Researcher: The target is the protein component of bacterial ribonuclease P: MSTARFDRRARLLDKSDFSALFERAERSADRYFAVLARPNGLGHPRLGLAISKRSAKLAVVRNGIKRVIRESFRVRQQLLGSNDFVVLGRPGIAGTANQAYFESLEGHWRRLVKRCARS

The starting nanobody, numbered sequentially along its chain, is: EVQLVESGGGLVQPGGSLRLSCAASGRDLEDDEMAWYRQAPGKGRELVAGIAPEDLIGYADSVKGRFTISRDNAKNTLYLQMNSLRPEDTAVYYCAAGLGPSGVGRATSESYYKYWGQGTLVTVSS

Predicted structure:
């Protein structure tokens, strides 16, 4: 059984990778996040984040949300497939318990893995 | 109410340049999800370029290296610098802003964005 880890390779590091997501990605959005995903051909998933002041005014709050996203990704990466993901925070999502963010992300991962498998 | 107003379109020869502007009111563009789309006659709207928080920027393959998206937060304005224009770039160009409603779909869908401008026509012809 593999130990879940958040490798440096799991980070979406290149602006050209983001361009491909804009053009050819699947999208899942709820009240907390909009998540984009696209198959990457690398044999492992990668994650990019964009949590802005529009999502949460205070930097400490934004960092807390980013930590939840990274933890959710790390724990699930065995199941996320060979896909790139970008998580965009929706406006005004601060002030919610972390469990709500985890539940939101779980739904997004499930839907997007399924959709990317069909595309 | 939120309004996006595009300007800067016009007639230009192949190889020429234009700069499109999208002035926003009722909404602060800083750290917003924004994009330029275009629609040629008889075709659907297609994504040209997008910008997201933390300056994540993406381009359609057909315009990479020729077009540059940018924004000026002080002027609350989004720009598209279009260089080396070709006849196939002829279209109405639309500015879009704000993440659209909850749902599942393709990222290129028009439903990705909530607010849209009226468009500005760009014609590339001799």
């Amino acid at each position: 059984m593999s130990t879940a880890r958040f490798d440096r390779r799991a980070r979406l590091l290149d602006k050209s990778d983001f361009s491909a997501l804009f053009e050819r990605a699947e999208r899942s959005a709820d009240r907390y996040f909009a998540v984009l995903a696209r198959p990457n051909g690398l044999g492992h998933p990668r994650l990019g984040l964009a949590i802005s002041k529009r999502s949460a005014k205070l930097a400490v709050v934004r960092n807390g949300i980013k930590r939840v996203i990274r933890e959710s990704f790390r724990v699930r990466q065995q199941l996320l497939g060979s896909n790139d993901f970008v998580v965009l925070g929706r406006p005004g999502i601060a002030g919610t318990a972390n469990q709500a963010y985890f539940e939101s992300l779980e739904g997004h991962w499930r839907r997007l893995v399924k959709r990317c498998a069909r595309s | 109410e939120v309004q996006l107003v595009e300007s800067g379109g016009g007639l230009v020869q192949p190889g020429g340049s234009l700069r499109l502007s999208c002035a926003a009111s009722g909404r602060d563009l800083e750290d917003d999800e924004m994009a330029w789309y275009r629609q040629a006659p008889g075709k659907g709207r297609e994504l040209v370029a997008g910008i997201a928080p933390e300056d994540l920027i993406g381009y359609a393959d057909s315009v990479k290296g020729r077009f540059t998206i940018s924004r000026d937060n002080a002027k609350n304005t989004l720009y598209l610098q279009m260089n080396s224009l070709r006849p196939e770039d002829t279209a109405v160009y639309y500015c879009a802003a704000g993440l659209g409603p909850s749902g599942v779909g393709r990222a290129t869908s028009e439903s990705y964005y909530k607010y849209w401008g009226q468009g500005t026509l760009v014609t590339v012809s001799s």

Modeller: All structures and binding effects discussed here are computed, and none is an experimental measurement.

Researcher: What does D32S/G105T do to the nanobody?

Modeller: It is predicted to be neutral, so the starting design remains the parent sequence. Ser32 gives up the aspartate's salt bridge to target Arg54, while Thr105 keeps the backbone hydrogen bond to target Arg27. The bridge seems dispensable, unless the two mutations offset each other.

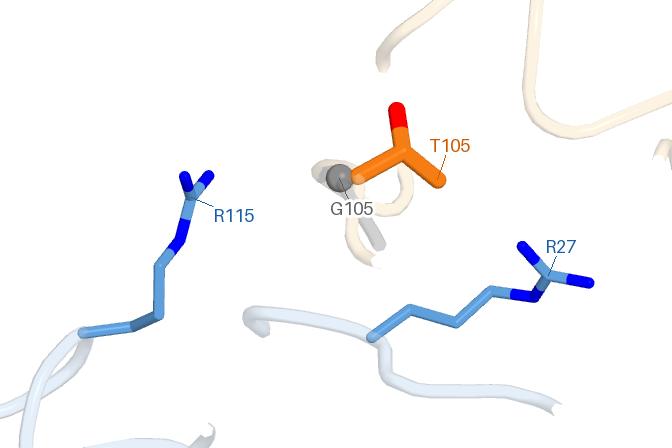
G105T beside target Arg27 and Arg115, with the old residue gray, the new one orange and the target's residues blue. The close-ups each come from a single predicted structure, whose polar contacts are dashed; some don't hold up in repeat predictions, and the text doesn't count them.

Researcher: What about G100D, in CDR3?

Modeller: It ranks lower and is dropped. The backbone at binder position 100 still bonds to target Arg27 but no longer to Arg90. Despite these nearby arginines, the new carboxylate gains no salt bridge.

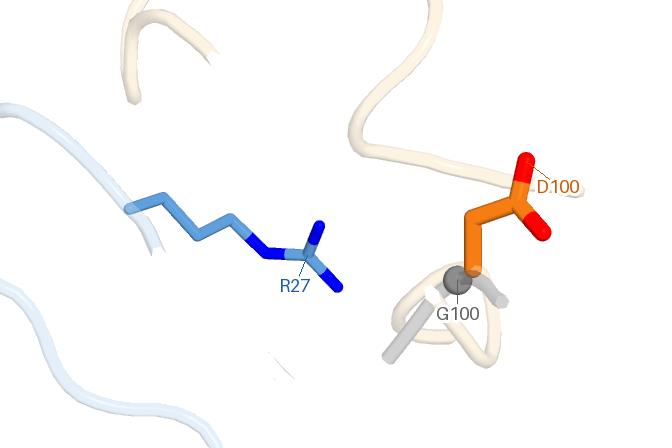
G100D with target Arg27.

Researcher: And P53H, in CDR2?

Modeller: This mutant ranks about level, and the parent sequence stays. Histidine lies against target Ser52 as proline does, and binder Glu54 loses its salt bridge to target Lys66 at no apparent net cost.

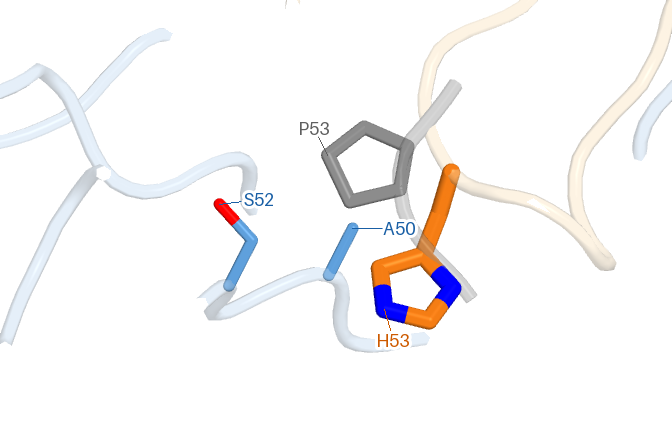
P53H with target Ala50 and Ser52.

Researcher: How does E30S/D31N/G105T fare?

Modeller: It is predicted to impair binding and is set aside. In CDR1, position 30 loses its backbone hydrogen bond to target Arg54, and Asn31 only grazes target Ser52 and Arg54. Thr105 again preserves its backbone bond. Removing two acids near an arginine may be costly, but no mutation is isolated here.

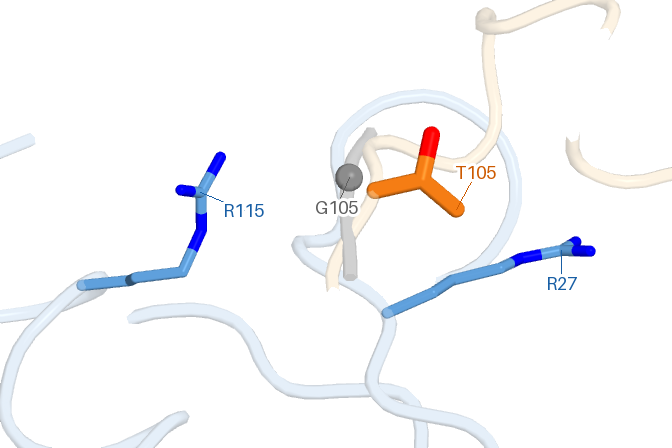
G105T with target Arg27 and Arg115.

Researcher: What happens with G100Q?

Modeller: It is predicted to improve binding and becomes the parent sequence. The contacts do not explain why. Gln100 merely brushes target Arg90, without glycine's backbone bonds to target Arg27 and Arg90. Binder Glu54 gains packing against target Ala50 but loses its salt bridge.

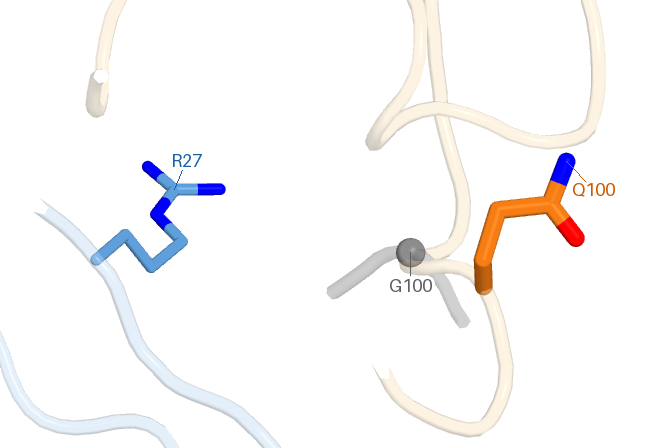
G100Q with target Arg27.

Researcher: And G58A/Y112W?

Modeller: It ranks far higher, and both mutations are carried forward. Binder Gly58 hardly reaches target Phe18, Ser19 and Phe22, whereas alanine packs against all three, its methyl group plausibly filling a gap beside this helix. In CDR3, Tyr112 only skims target Arg27, while the broader tryptophan ring rests on Arg27 and Ala29 of that strand. Either mutation, or both, could supply the gain.

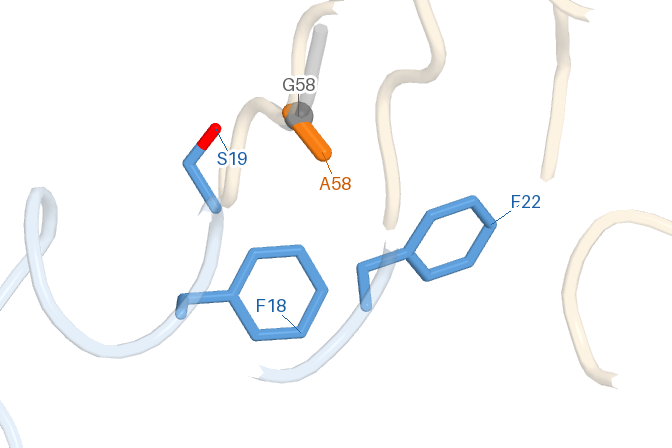
G58A with target Phe18, Ser19 and Phe22.

Researcher: What does D31H/G103M do?

Modeller: It is expected to hurt and is not kept. Met103 retains the backbone pairing with target Ala29. His31 gains a backbone bond to target Arg54 but leaves target Ser52, and binder Asp28 and Glu30 lose their bonds to that arginine. A disturbed CDR1 may be responsible, though methionine could contribute.

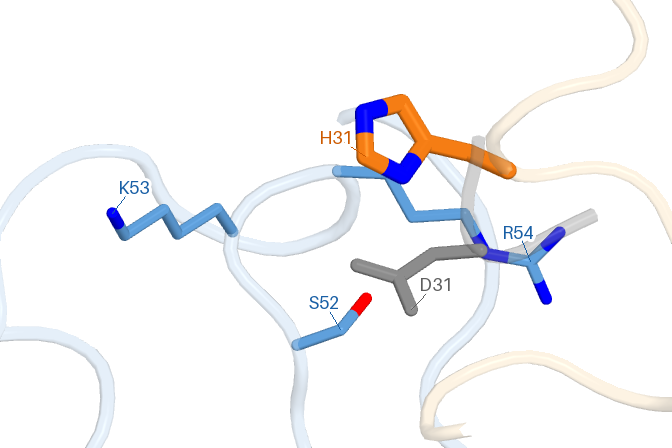
D31H with target Ser52, Lys53 and Arg54.

Researcher: How about D31N/G105V/A107G?

Modeller: It ranks far lower and is discarded. No reliable bound arrangement emerges, so its contacts cannot be read. In the parent sequence, Gly105 and Ala107 pair with the backbone of target Arg27 and Ala25, and changing both might unsettle that pairing.

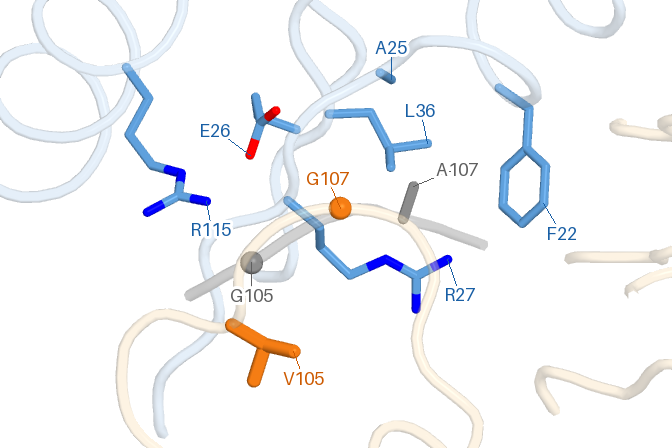
A107G and G105V laid onto the parent sequence's pose, with target Phe22, Ala25, Glu26 and Arg27.

Researcher: And D28E/A107D?

Modeller: It is predicted to be strongly deleterious, leaving the parent sequence unchanged. This mutant cannot be placed with confidence either. Binder Asp28 normally bonds through its backbone to target Arg54, and Ala107 nestles against target Phe22 and Ala25. A charge in that nonpolar spot is the likelier problem.

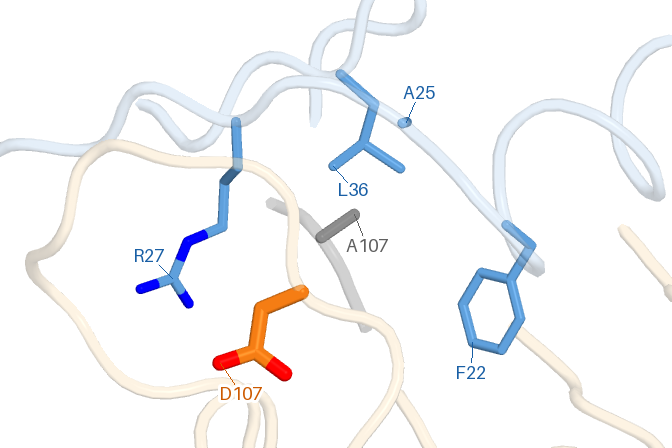
A107D with target Phe22, Ala25, Arg27 and Leu36.

Researcher: What does A107G do alone?

Modeller: It is predicted to impair binding greatly, so alanine stays. Glycine keeps the backbone bond to target Ala25 but loses the packing against target Phe22 and Ala25. One methyl group thus appears to matter a great deal, through nonpolar contact and perhaps by restraining the loop.

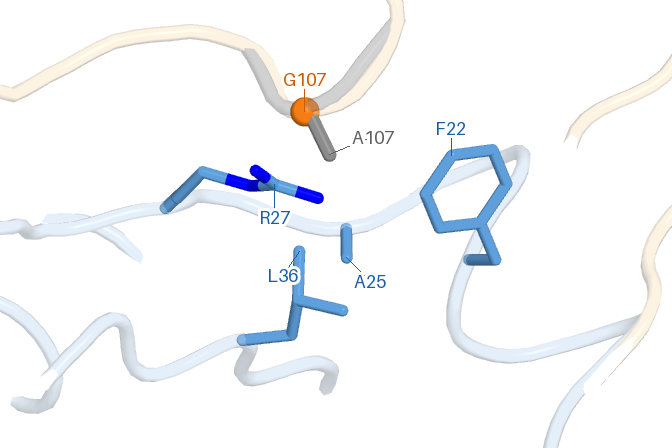
A107G with target Phe22, Ala25, Arg27 and Leu36.

Researcher: What about D31S/S102K/R106E?

Modeller: It ranks far lower and is dropped. Ser31 keeps contact with target Arg54 but not Ser52, and binder Glu30 loses its bond to that arginine. Binder positions 102 and 106 touch the target only lightly, before and after. These modest changes hardly explain the drop, although Glu106 might be repelled by target Glu26.

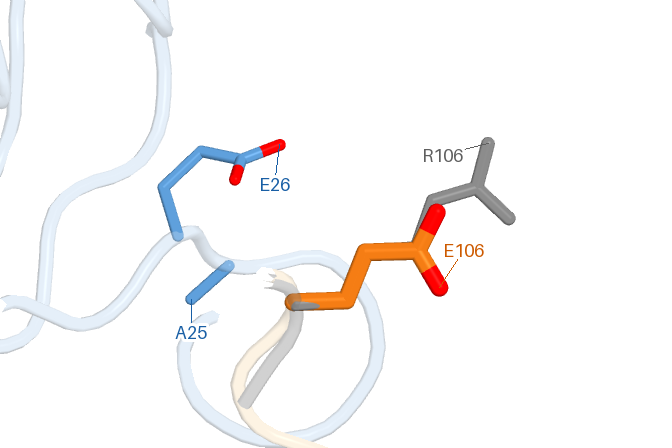
R106E with target Ala25 and Glu26.

Researcher: And E30S/D31N/P53F?

Modeller: It is expected to help, and all three mutations join the parent sequence. Where proline makes only glancing contacts, Phe53 packs against target Ala34, Leu88, Arg90 and Pro91, a largely nonpolar patch that suits an aromatic ring. Asn31 hydrogen-bonds to target Arg54 and reaches Pro91, while binder positions 28 and 30 lose their bonds to that arginine. Binder Glu54 gains hydrogen bonds to target Ser52, and binder Asp55 a salt bridge to target Arg54. Since E30S/D31N ranks lower alongside G105T, phenylalanine is a tempting explanation, but the backgrounds differ and the credit stays shared.

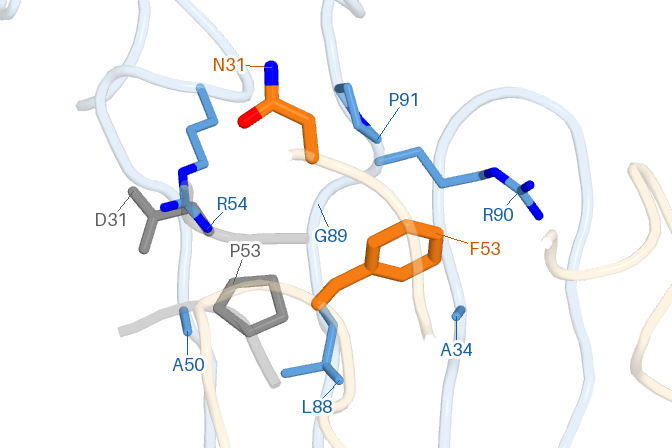
P53F and D31N with target Ala34, Arg54, Leu88, Arg90 and Pro91.

Researcher: How does W112P fare?

Modeller: It is predicted to be highly deleterious and is not adopted. Tryptophan covers target Arg27, Ser28 and Ala29, whereas the proline mutant yields no trustworthy complex. Proline removes the broad ring and restricts the backbone, and either effect could matter.

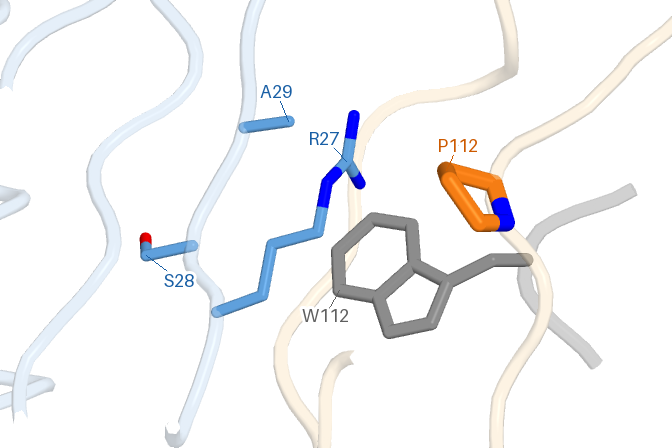
W112P with target Arg27, Ser28 and Ala29.

Researcher: What about E33A/L99W/W112F?

Modeller: This mutant ranks far lower, so the parent sequence stands. Ala33 cannot make glutamate's salt bridge to target Arg27, and Phe112 touches that arginine without reaching target Ser28 or Ala29. Trp99 packs against target Arg27, Ala34 and Leu88 but loses the backbone bond to target Arg90. The added packing apparently cannot offset the losses, whose separate costs are unknown.

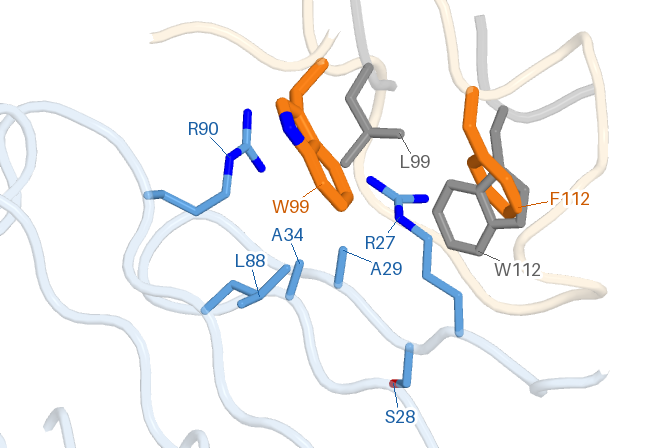
L99W and W112F with target Arg27, Ser28, Ala29, Ala34, Leu88 and Arg90.

Researcher: And A107D on its own?

Modeller: It is expected to hurt severely and is discarded. Alanine's snug fit against target Phe22 and Ala25 gives way to an uncertain placement of the whole nanobody. Together with A107G, this suggests a site that needs a small nonpolar side chain.

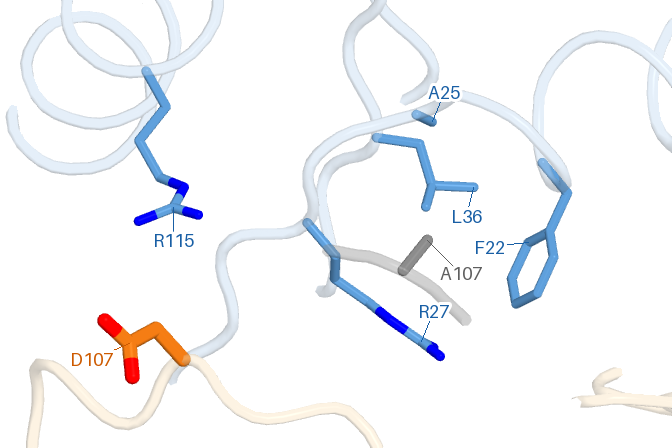
A107D laid onto the parent sequence's pose, with target Phe22, Ala25, Arg27 and Leu36.

Researcher: What does E33D/Y59R/L99Y do?

Modeller: It is predicted to impair binding and is not kept. Asp33 preserves the salt bridge to target Arg27, Tyr99 bonds to and packs against target Arg90, and the backbone bond from position 59 moves from target Ser19 to Glu23. Elsewhere, binder Asn31 lets go of target Arg54, and binder Leu47 of target Phe22. Those losses may outweigh new contacts by binder Ala52 and Phe53, but no single mutation can be blamed.

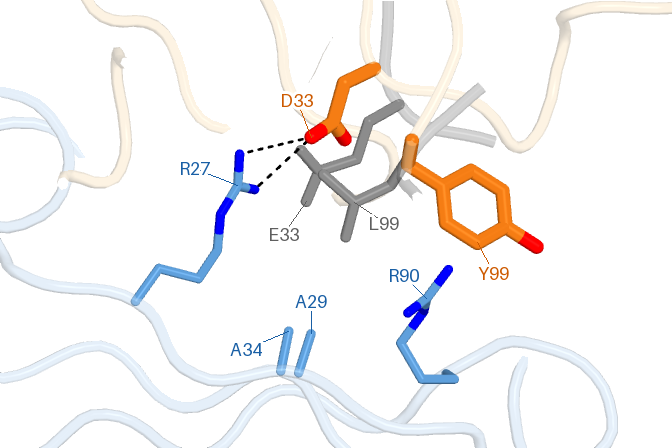
L99Y and E33D with target Arg27, Ala29, Ala34 and Arg90.

Researcher: Which design ranks highest overall?

Modeller: The one carrying E30S/D31N/P53F/G58A/G100Q/Y112W, which ranks far above the start and has a confidently predicted interface: EVQLVESGGGLVQPGGSLRLSCAASGRDLSNDEMAWYRQAPGKGRELVAGIAFEDLIAYADSVKGRFTISRDNAKNTLYLQMNSLRPEDTAVYYCAAGLQPSGVGRATSESWYKYWGQGTLVTVSS

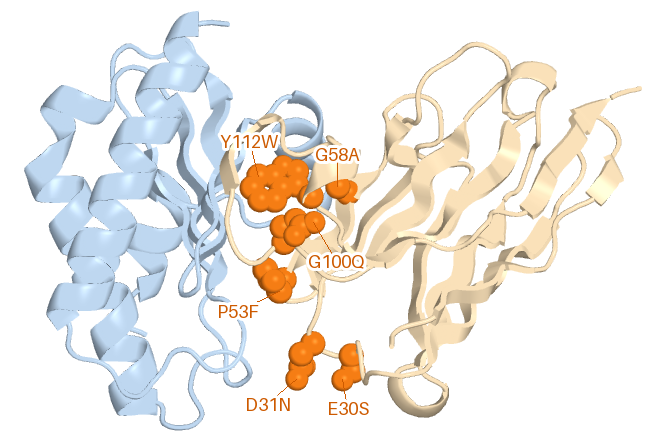
The whole final complex, with the target pale blue, the binder pale orange and side chains that differ from the start as orange spheres.

Researcher: What does this target want from a binder?

Modeller: The predictions favor a CDR3 whose backbone at positions 103, 105 and 107 pairs with target Ala29, Arg27 and Ala25. The clearest side-chain preference is alanine at binder position 107, against target Phe22. Glutamine is favored at binder position 100, for reasons the contacts leave open.

They also favor nonpolar groups sized to each surface: a small Ala58 against the target helix, a broad Trp112 over target Arg27 to Ala29, and an aromatic Phe53 by target Leu88 and Pro91. Around these, binder Glu33 pairs with target Arg27, and binder Asn31 and Asp55 engage target Arg54. Support for these choices comes mostly from contacts and combined mutations.

The predictions argue against binder glycine or aspartate at 107, aspartate at 100 and proline at 112. More tentatively, they discourage shrinking the ring at 112, removing the acid at 33 or reversing the charge at 106.